The starting design is an antibody Fv directed at the human ubiquitin-like protein NEDD8, and it has no reliably predicted position on that target.

NEDD8 sequence: MLIKVKTLTGKEIEIDIEPTDKVERIKERVEEKEGIPPQQQRLIYSGKQMNDEKTAADYKILGGSVLHLVLALRGG

Starting design: VH: EVQLVQSGAEVKKPGSSVKVSCKASGYTFDNYYVHWVRQAPGQGLEWIGEILPHFGFTKYNQKFKDRATLTVDKSTSTAYMELSSLRSEDTAVYYCARIESGLLPPVLGVWGQGTLVTVSS VL: DIQMTQSPSSVSASVGDRVTITCKASQSISSYLAWYQQKPGKSPKLLIYKANNLASGVPSRFSDSGSGTDFTLTISSLQPEDFATYFCQQIYDTPLTFGGGTKVEIK

Computed backbone of the complex, before any changes:
Amino acid sequence: MLIKVKTLTGKEIEIDIEPTDKVERIKERVEEKEGIPPQQQRLIYSGKQMNDEKTAADYKILGGSVLHLVLALRGG
Amino acid sequence: EVQLVQSGAEVKKPGSSVKVSCKASGYTFDNYYVHWVRQAPGQGLEWIGEILPHFGFTKYNQKFKDRATLTVDKSTSTAYMELSSLRSEDTAVYYCARIESGLLPPVLGVWGQGTLVTVSS
Amino acid sequence: DIQMTQSPSSVSASVGDRVTITCKASQSISSYLAWYQQKPGKSPKLLIYKANNLASGVPSRFSDSGSGTDFTLTISSLQPEDFATYFCQQIYDTPLTFGGGTKVEIK
């Protein structure tokens, strides 16, 4: 299913995911398109920061859903 | 123009706290991480932590986690750093800095003028 | 924590000289490094980051090179306004850490 990932600066990318994909896998797809390491990504859906170990289905993500990407320092 | 203007110098006694302010102008305050860095006299630079005003996301250098608190007031575009249980080794110039862009890497492109905090008995 | 070892600690040079400052990380930081200039009594100023991304208004005589653990800042022709202390910073992992600094003194 196709979803959109949007930054605070307004950049928008489209990625293809499965409902069973973990959030960490979604971040890897973003890395493939944008070169941003997953450790520097925070994904937000419906105002909540997403947990890497949860799946797209756990957050009820559907085709056409918009995720917000916030860039953060890795570590800590 | 993008500016960060910090509060004035402070003299504190050991065991007290200090709260340094950093007023931002010339950009969308909520959308950029603000970092705090200090420099002891004649010494190098030490990272304290970061805050993203939009979501209140913070990350701290573990060295300061129990004593430092980063906050923002979005209505006044002002960031704050509070350091508690002050010691003489906390004597330093404290800087706020904004990242150069909203994208990675998070380099510190805009700096406040610095706030001297002196801790003495 | 990633340690940043900067050398030399100071250098004395003449106007027009080529100055080279090195910075070594205790582990690979890919290209996630920034360089800052600090003049006495002033805040640091961003010069270069992530290999050859000059900050706005920074003269082209400043360049950097390196990847992994070994990084170099070069001033190709030293000017009087380049008298300052220079710091590297790794921006790869928290806590963000800085090199100890290199003081450039103009004869």
């Amino acid at each position: 299913m196709l979803i959109k990932v949007k930054t605070l600066t307004g950049k928008e990318i489209e990625i293809d995911i499965e409902p069973t994909d973990k959030v960490e896998r979604i971040k890897e797809r973003v890395e493939e398109k944008e070169g941003i390491p997953p450790q520097q990504q925070r994904l937000i859906y419906s105002g909540k920061q997403m947990n890497d170990e949860k799946t797209a289905a756990d957050y009820k993500i559907l085709g056409g859903s918009v995720l917000h990407l916030v860039l953060a320092l890795r570590g800590g | 123009e993008v500016q960060l203007v910090q509060s004035g110098a402070e003299v504190k006694k050991p065991g007290s706290s200090v709260k340094v302010s950093c007023k931002a102008s010339g950009y969308t305050f909520d959308n950029y991480y603000v970092h705090w860095v200090r420099q002891a006299p004649g010494q190098g630079l030490e990272w304290i932590g970061e805050i993203l005003p939009h979501f209140g996301f913070t990350k701290y250098n573990q060295k300061f986690k129990d004593r430092a608190t980063l906050t923002v007031d979005k209505s006044t575009s002002t960031a704050y750093m509070e350091l508690s249980s002050l010691r003489s080794e906390d004597t330093a110039v404290y800087y706020c800095a904004r990242i150069e862009s909203g994208l990675l890497p998070p380099v510190l492109g805009v700096w406040g003028q610095g706030t001297l905090v002196t801790v003495s008995s | 924590d990633i340690q940043m070892t900067q050398s030399p600690s100071s250098v004395s040079a003449s106007v027009g000289d080529r100055v080279t400052i090195t910075c070594k990380a205790s582990q690979s930081i890919s290209s996630y490094l920034a360089w800052y200039q600090q003049k006495p009594g002033k805040s640091p100023k961003l010069l270069i980051y992530k290999a050859n991304n000059l900050a706005s208004g920074v003269p082209s005589r400043f360049s950097d090179s390196g990847s992994g653990t070994d990084f170099t800042l070069t001033i190709s022709s030293l000017q009087p306004e380049d008298f300052a202390t220079y710091f590297c910073q790794q921006i790869y992992d928290t806590p963000l850490t800085f090199g100890g600094g290199t003081k450039v003194e103009i004869k």

All structures and binding effects here are computed, so experiments might show something different. Binder residues are marked HC (heavy chain) or LC (light chain) and numbered sequentially along each chain. Each mutant is compared with the parent sequence, the best design up to that point.

## Mutant 1: LC position 94

Swapping LC threonine 94 to serine is predicted to improve binding. The Fv now takes a defined position, with LC Ser94 in CDR-L3 resting against target Leu73 and sharing a backbone hydrogen bond with target Arg74. Losing threonine's methyl group may let the two backbones approach. The swap is kept.

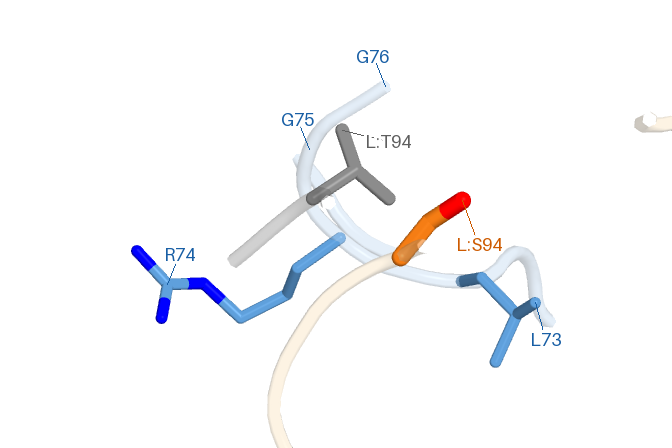
LC threonine 94 to serine, with the old side chain gray, the new one orange, and target Leu73, Arg74, Gly75 and Gly76 blue. Only one of the repeated predictions is pictured each time, with dashes for its possible hydrogen bonds; the text counts only contacts that most of the models share.

## Mutant 2: HC 32, 52 and 103, LC 96

This mutant combines HC tyrosine 32 to leucine, HC leucine 52 to tyrosine, HC leucine 103 to tyrosine and LC leucine 96 to tyrosine. It ranks far worse. In the parent sequence, HC Tyr32 touches target Thr9, HC Leu52 covers target Leu8 and Val70, HC Leu103 meets target Thr7 and Lys11, and LC Leu96 meets target Leu73. The mutant cannot be placed reliably. The larger tyrosines may crowd the interface, but no single swap can be blamed.

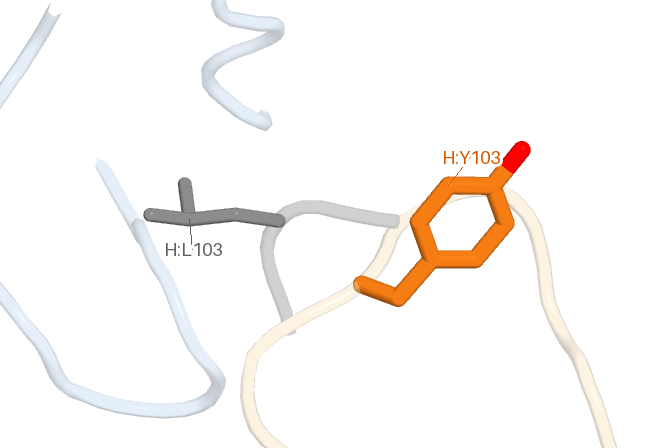
HC leucine 103 to tyrosine, with the old binder superimposed on the new pose and no target residue near enough to draw.

## Mutant 3: HC position 102

With HC glycine 102 to leucine, predicted affinity decreases. This CDR-H3 residue only grazes target Leu71 before and after. Elsewhere, CDR-H2 gains contacts, including a salt bridge from HC Glu50 to target Arg42, while HC Asn31 and HC Tyr32 lose target Leu8 and Thr9, respectively. Leucine seems to shift the Fv without adding useful packing of its own.

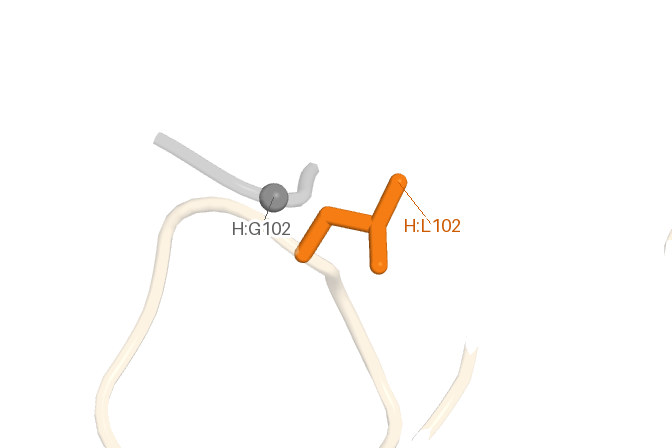
HC glycine 102 to leucine, with no target residue near enough to draw.

## Mutant 4: LC position 92

Changing LC tyrosine 92 to glutamate is predicted to impair binding severely. The tyrosine, in CDR-L3, lies against target Arg74 and hydrogen-bonds to it, whereas the mutant has no dependable binding geometry. Although glutamate offers arginine an opposite charge, that apparently cannot replace the ring's broad surface and reach.

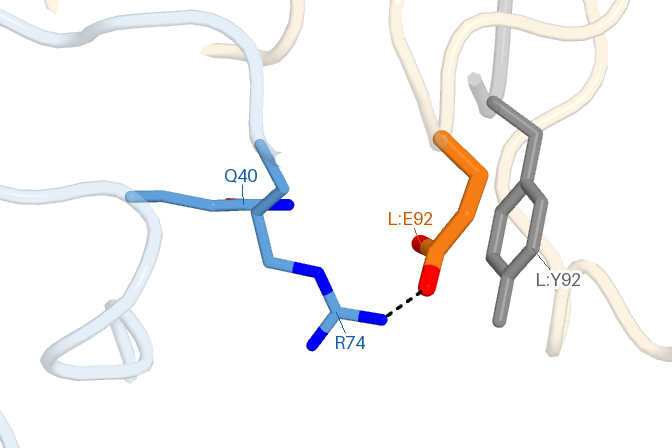
LC tyrosine 92 to glutamate, with target Gln40 and Arg74.

## Mutant 5: HC position 31

The swap of HC asparagine 31 to isoleucine ranks worse. From CDR-H1, the asparagine touches target Leu8 and hydrogen-bonds to its backbone. With isoleucine, the Fv's placement becomes uncertain, plausibly because a hydrocarbon side chain cannot make that bond. Even a hydrophobic target residue has a polar backbone.

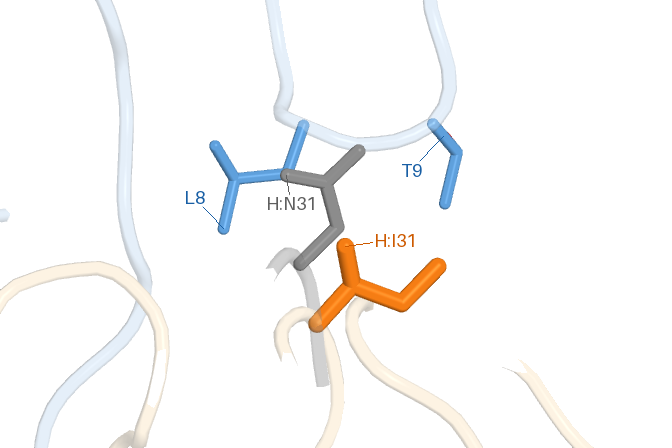
HC asparagine 31 to isoleucine, beside target Leu8 and Thr9.

## Mutant 6: HC 33, 57 and 106, LC 91

Here the swaps are HC tyrosine 33 to phenylalanine, HC phenylalanine 57 to leucine, HC proline 106 to glycine and LC isoleucine 91 to threonine. Predicted affinity increases, and all four enter the parent sequence.

HC Phe33 stays on target Val70 and adds Ala72, giving up tyrosine's hydrogen bond to the target Leu71 backbone. HC Leu57 only brushes target Ile44 and Gln49, where phenylalanine lay against Arg42 and Ile44. HC Gly106 retains little of proline's contact with target Leu73, which LC Thr91 now touches lightly.

Nearby, HC Phe55 gains target His68 and HC Pro105 gains target Leu71. However, some packing on target Thr7, Thr9 and Leu73 disappears, and HC Lys59 nears the similarly charged target Arg42. These mixed changes do not clearly explain the gain or single out one swap.

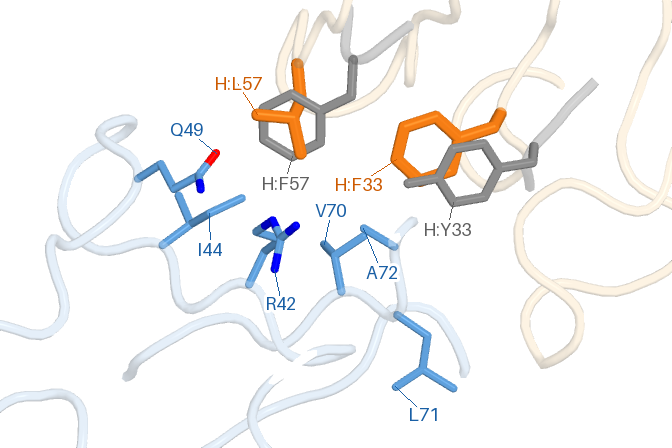
HC tyrosine 33 to phenylalanine and HC phenylalanine 57 to leucine, with target Arg42, Ile44, Gln49, Val70, Leu71 and Ala72.

## Mutant 7: HC 57, 59, 103 and 105

Together, HC leucine 57 to asparagine, HC lysine 59 to isoleucine, HC leucine 103 to isoleucine and HC proline 105 to tyrosine rank far worse. No convincing complex is predicted. In the parent sequence, HC Leu57 and HC Leu103 hardly reach the target, but HC Lys59 hydrogen-bonds to the target Leu73 backbone and HC Pro105 lies along target Leu71, Ala72 and Leu73. Losing that bond or proline's compact fit could matter, though neither is tested alone.

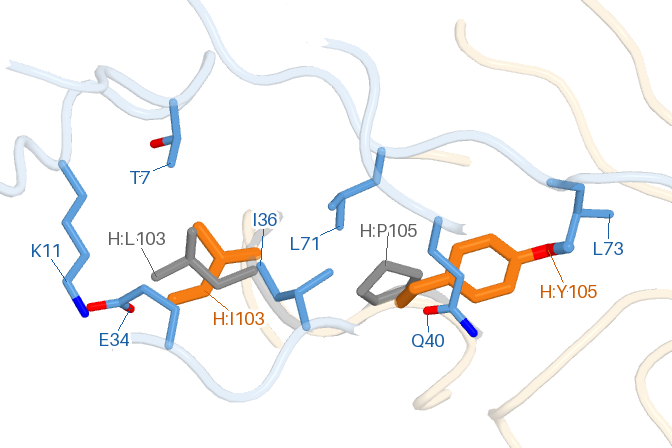
HC proline 105 to tyrosine and HC leucine 103 to isoleucine, with the old binder superimposed on the new pose and target residues including Ile36, Leu71 and Leu73.

## Mutant 8: HC 52, 59 and 106, LC 93

This mutant carries HC leucine 52 to phenylalanine, HC lysine 59 to isoleucine, HC glycine 106 to leucine and LC aspartate 93 to tyrosine. Predicted affinity decreases sharply, and the Fv loses its defined position. The swaps remove side chains that hydrogen-bond to the target backbone, HC Lys59 at Leu73 and LC Asp93 at Gly75. They also add bulk where HC Leu52 meets target Leu8 and Val70 and where HC Gly106 skims target Leu73. These effects cannot be separated.

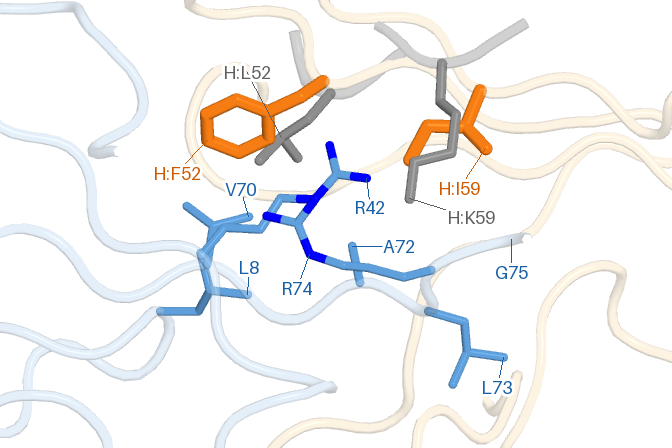
HC lysine 59 to isoleucine and HC leucine 52 to phenylalanine, with target residues including Leu8, Arg42, Val70 and Leu73.

## Mutant 9: HC position 102

Swapping HC glycine 102 to isoleucine is predicted to improve binding greatly, and the swap is carried forward. Where glycine only grazed target Leu71, isoleucine settles against the target loop at Leu8 and Thr9. HC Leu57 also gains target Val70 and HC Leu103 gains target Thr9, although HC Phe55 leaves target Leu8.

Compare leucine in mutant 3. Isoleucine branches closer to the backbone, which may suit this loop better. The parent sequence has also changed since then, so shape may not be the only reason.

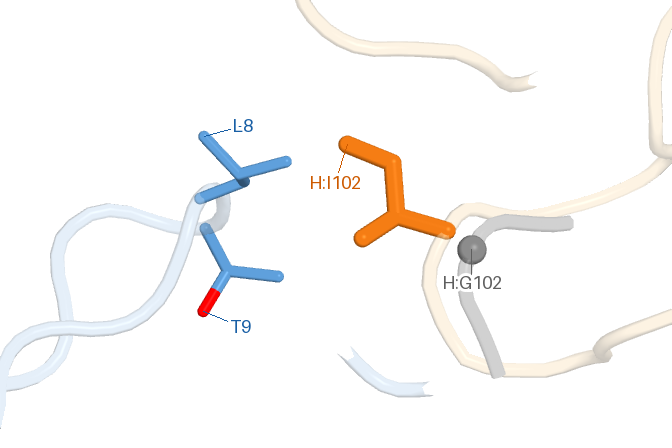
HC glycine 102 to isoleucine, with target Leu8 and Thr9.

## Mutant 10: LC position 94

The mutant with LC serine 94 to aspartate ranks worse. Aspartate touches target Gly75 but lacks serine's backbone hydrogen bond with target Arg74. LC Asp93 also slips off that arginine and HC Leu103 off target Thr9, while HC Lys59 gains a bond to the target Arg74 backbone. Taken with mutant 1, this suggests that a small, neutral, unbranched residue best supports the backbone pairing.

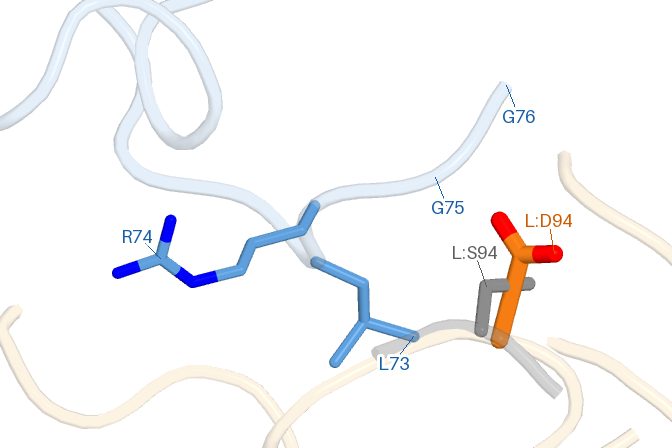
LC serine 94 to aspartate, with target Leu73 through Gly76.

## Mutant 11: HC position 52

With HC leucine 52 to tryptophan, predicted affinity decreases steeply. Leucine in CDR-H2 fits against target Leu8 and Val70, while tryptophan leaves the complex without a trustworthy arrangement. The space is probably too tight for a large ring, consistent with the combinations that put tyrosine or phenylalanine here.

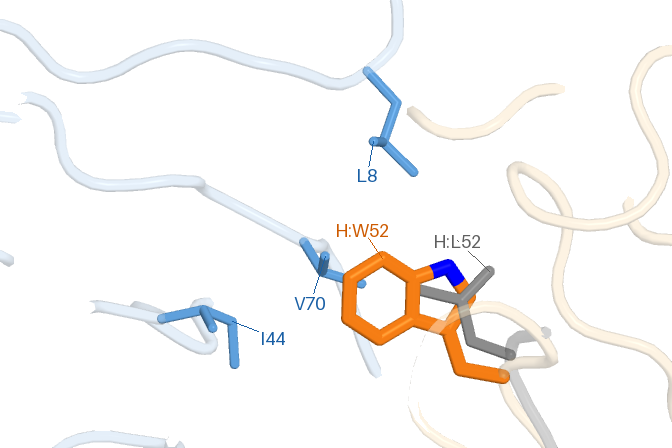
HC leucine 52 to tryptophan, with target Leu8, Ile44 and Val70.

## Mutant 12: HC 102, 104 and 106, LC 96

Combining HC isoleucine 102 to serine, HC leucine 104 to serine, HC glycine 106 to isoleucine and LC leucine 96 to proline is predicted to impair binding greatly. No clear placement remains. The swaps remove side chains that cover target Leu8 and Thr9 (HC Ile102) and target Leu73 (LC Leu96). HC Leu104 has no lasting target contact and HC Gly106 very little, but replacing them could reshape CDR-H3.

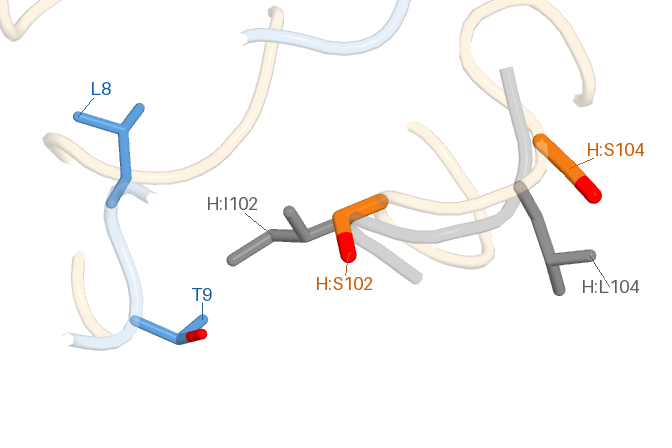
HC isoleucine 102 to serine and HC leucine 104 to serine, with target Leu8 and Thr9.

## Mutant 13: HC position 102

On its own, HC isoleucine 102 to serine ranks worse. Serine only skims target Thr9 and Leu71, and seems too small and polar to cover target Leu8. HC His54, HC Leu57 and HC Leu103 also lose target Leu8, Val70 and Thr9, respectively. The decline is smaller than in mutant 12, so the other swaps there probably contribute too.

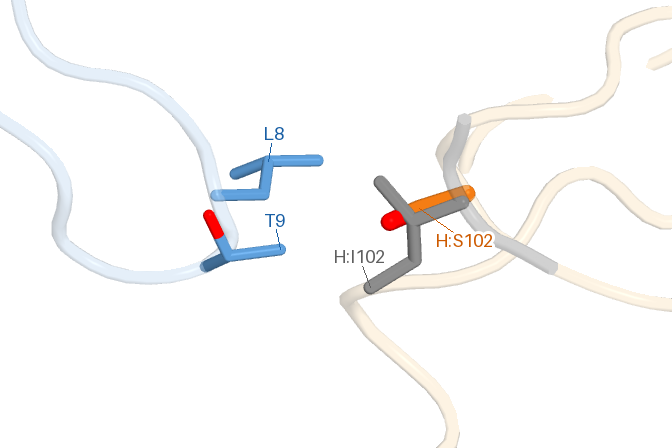
HC isoleucine 102 to serine, with target Leu8 and Thr9.

## Mutant 14: LC position 93

Changing LC aspartate 93 to serine increases predicted affinity, and the swap is kept. Serine still rests against target Arg74, but gives up a negative charge and the hydrogen bond to the target Gly75 backbone. The contacts do not explain the gain.

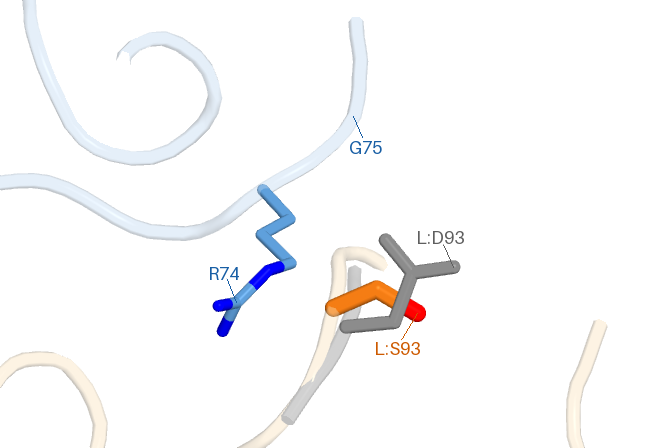
LC aspartate 93 to serine, with target Arg74 and Gly75.

## What NEDD8 wants from a binder

Mutant 14 is the best design overall, ranking far better than the start, with a confidently predicted interface. It carries HC Phe33, Leu57, Ile102 and Gly106, and LC Thr91, Ser93 and Ser94.

Final design: VH: EVQLVQSGAEVKKPGSSVKVSCKASGYTFDNYFVHWVRQAPGQGLEWIGEILPHFGLTKYNQKFKDRATLTVDKSTSTAYMELSSLRSEDTAVYYCARIESILLPGVLGVWGQGTLVTVSS VL: DIQMTQSPSSVSASVGDRVTITCKASQSISSYLAWYQQKPGKSPKLLIYKANNLASGVPSRFSDSGSGTDFTLTISSLQPEDFATYFCQQTYSSPLTFGGGTKVEIK

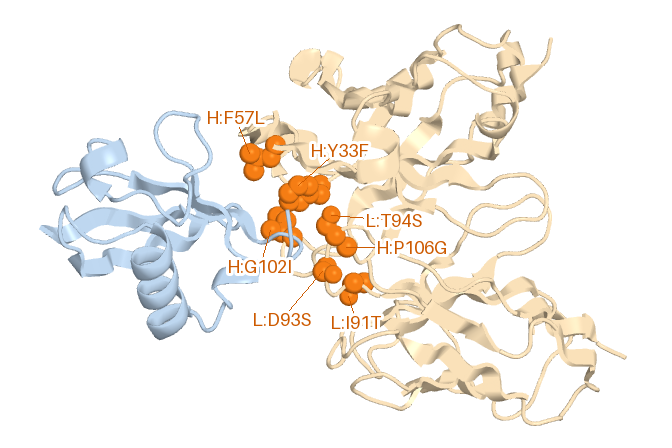
The whole final complex, with NEDD8 pale blue, the binder pale orange, and side chains that differ from the start as orange spheres.

The predictions favor closely fitted hydrophobic side chains over the target's Leu8 loop and the strand surface at Ile44, His68 and Val70. HC Ile102 and HC Leu52 have the most direct support, with HC Phe33, Phe55 and Leu57 extending the cover. At the edge, polar HC Asn31 is preferred to isoleucine.

Along the target's C-terminal tail, they favor nonpolar packing around Leu73, supplied by HC Trp47, HC Pro105 and LC Leu96. Target Arg74 is best served by aromatic LC Tyr92 and the small, neutral LC Ser93 and Ser94. HC Lys59 hydrogen-bonds to the tail's backbone and HC Glu50 pairs with target Arg42, though neither is tested alone.

The predictions argue against a bulky ring at HC 52, against glycine, serine or leucine at HC 102, and against acidic side chains at LC 92 to 94, despite the target arginine beside them.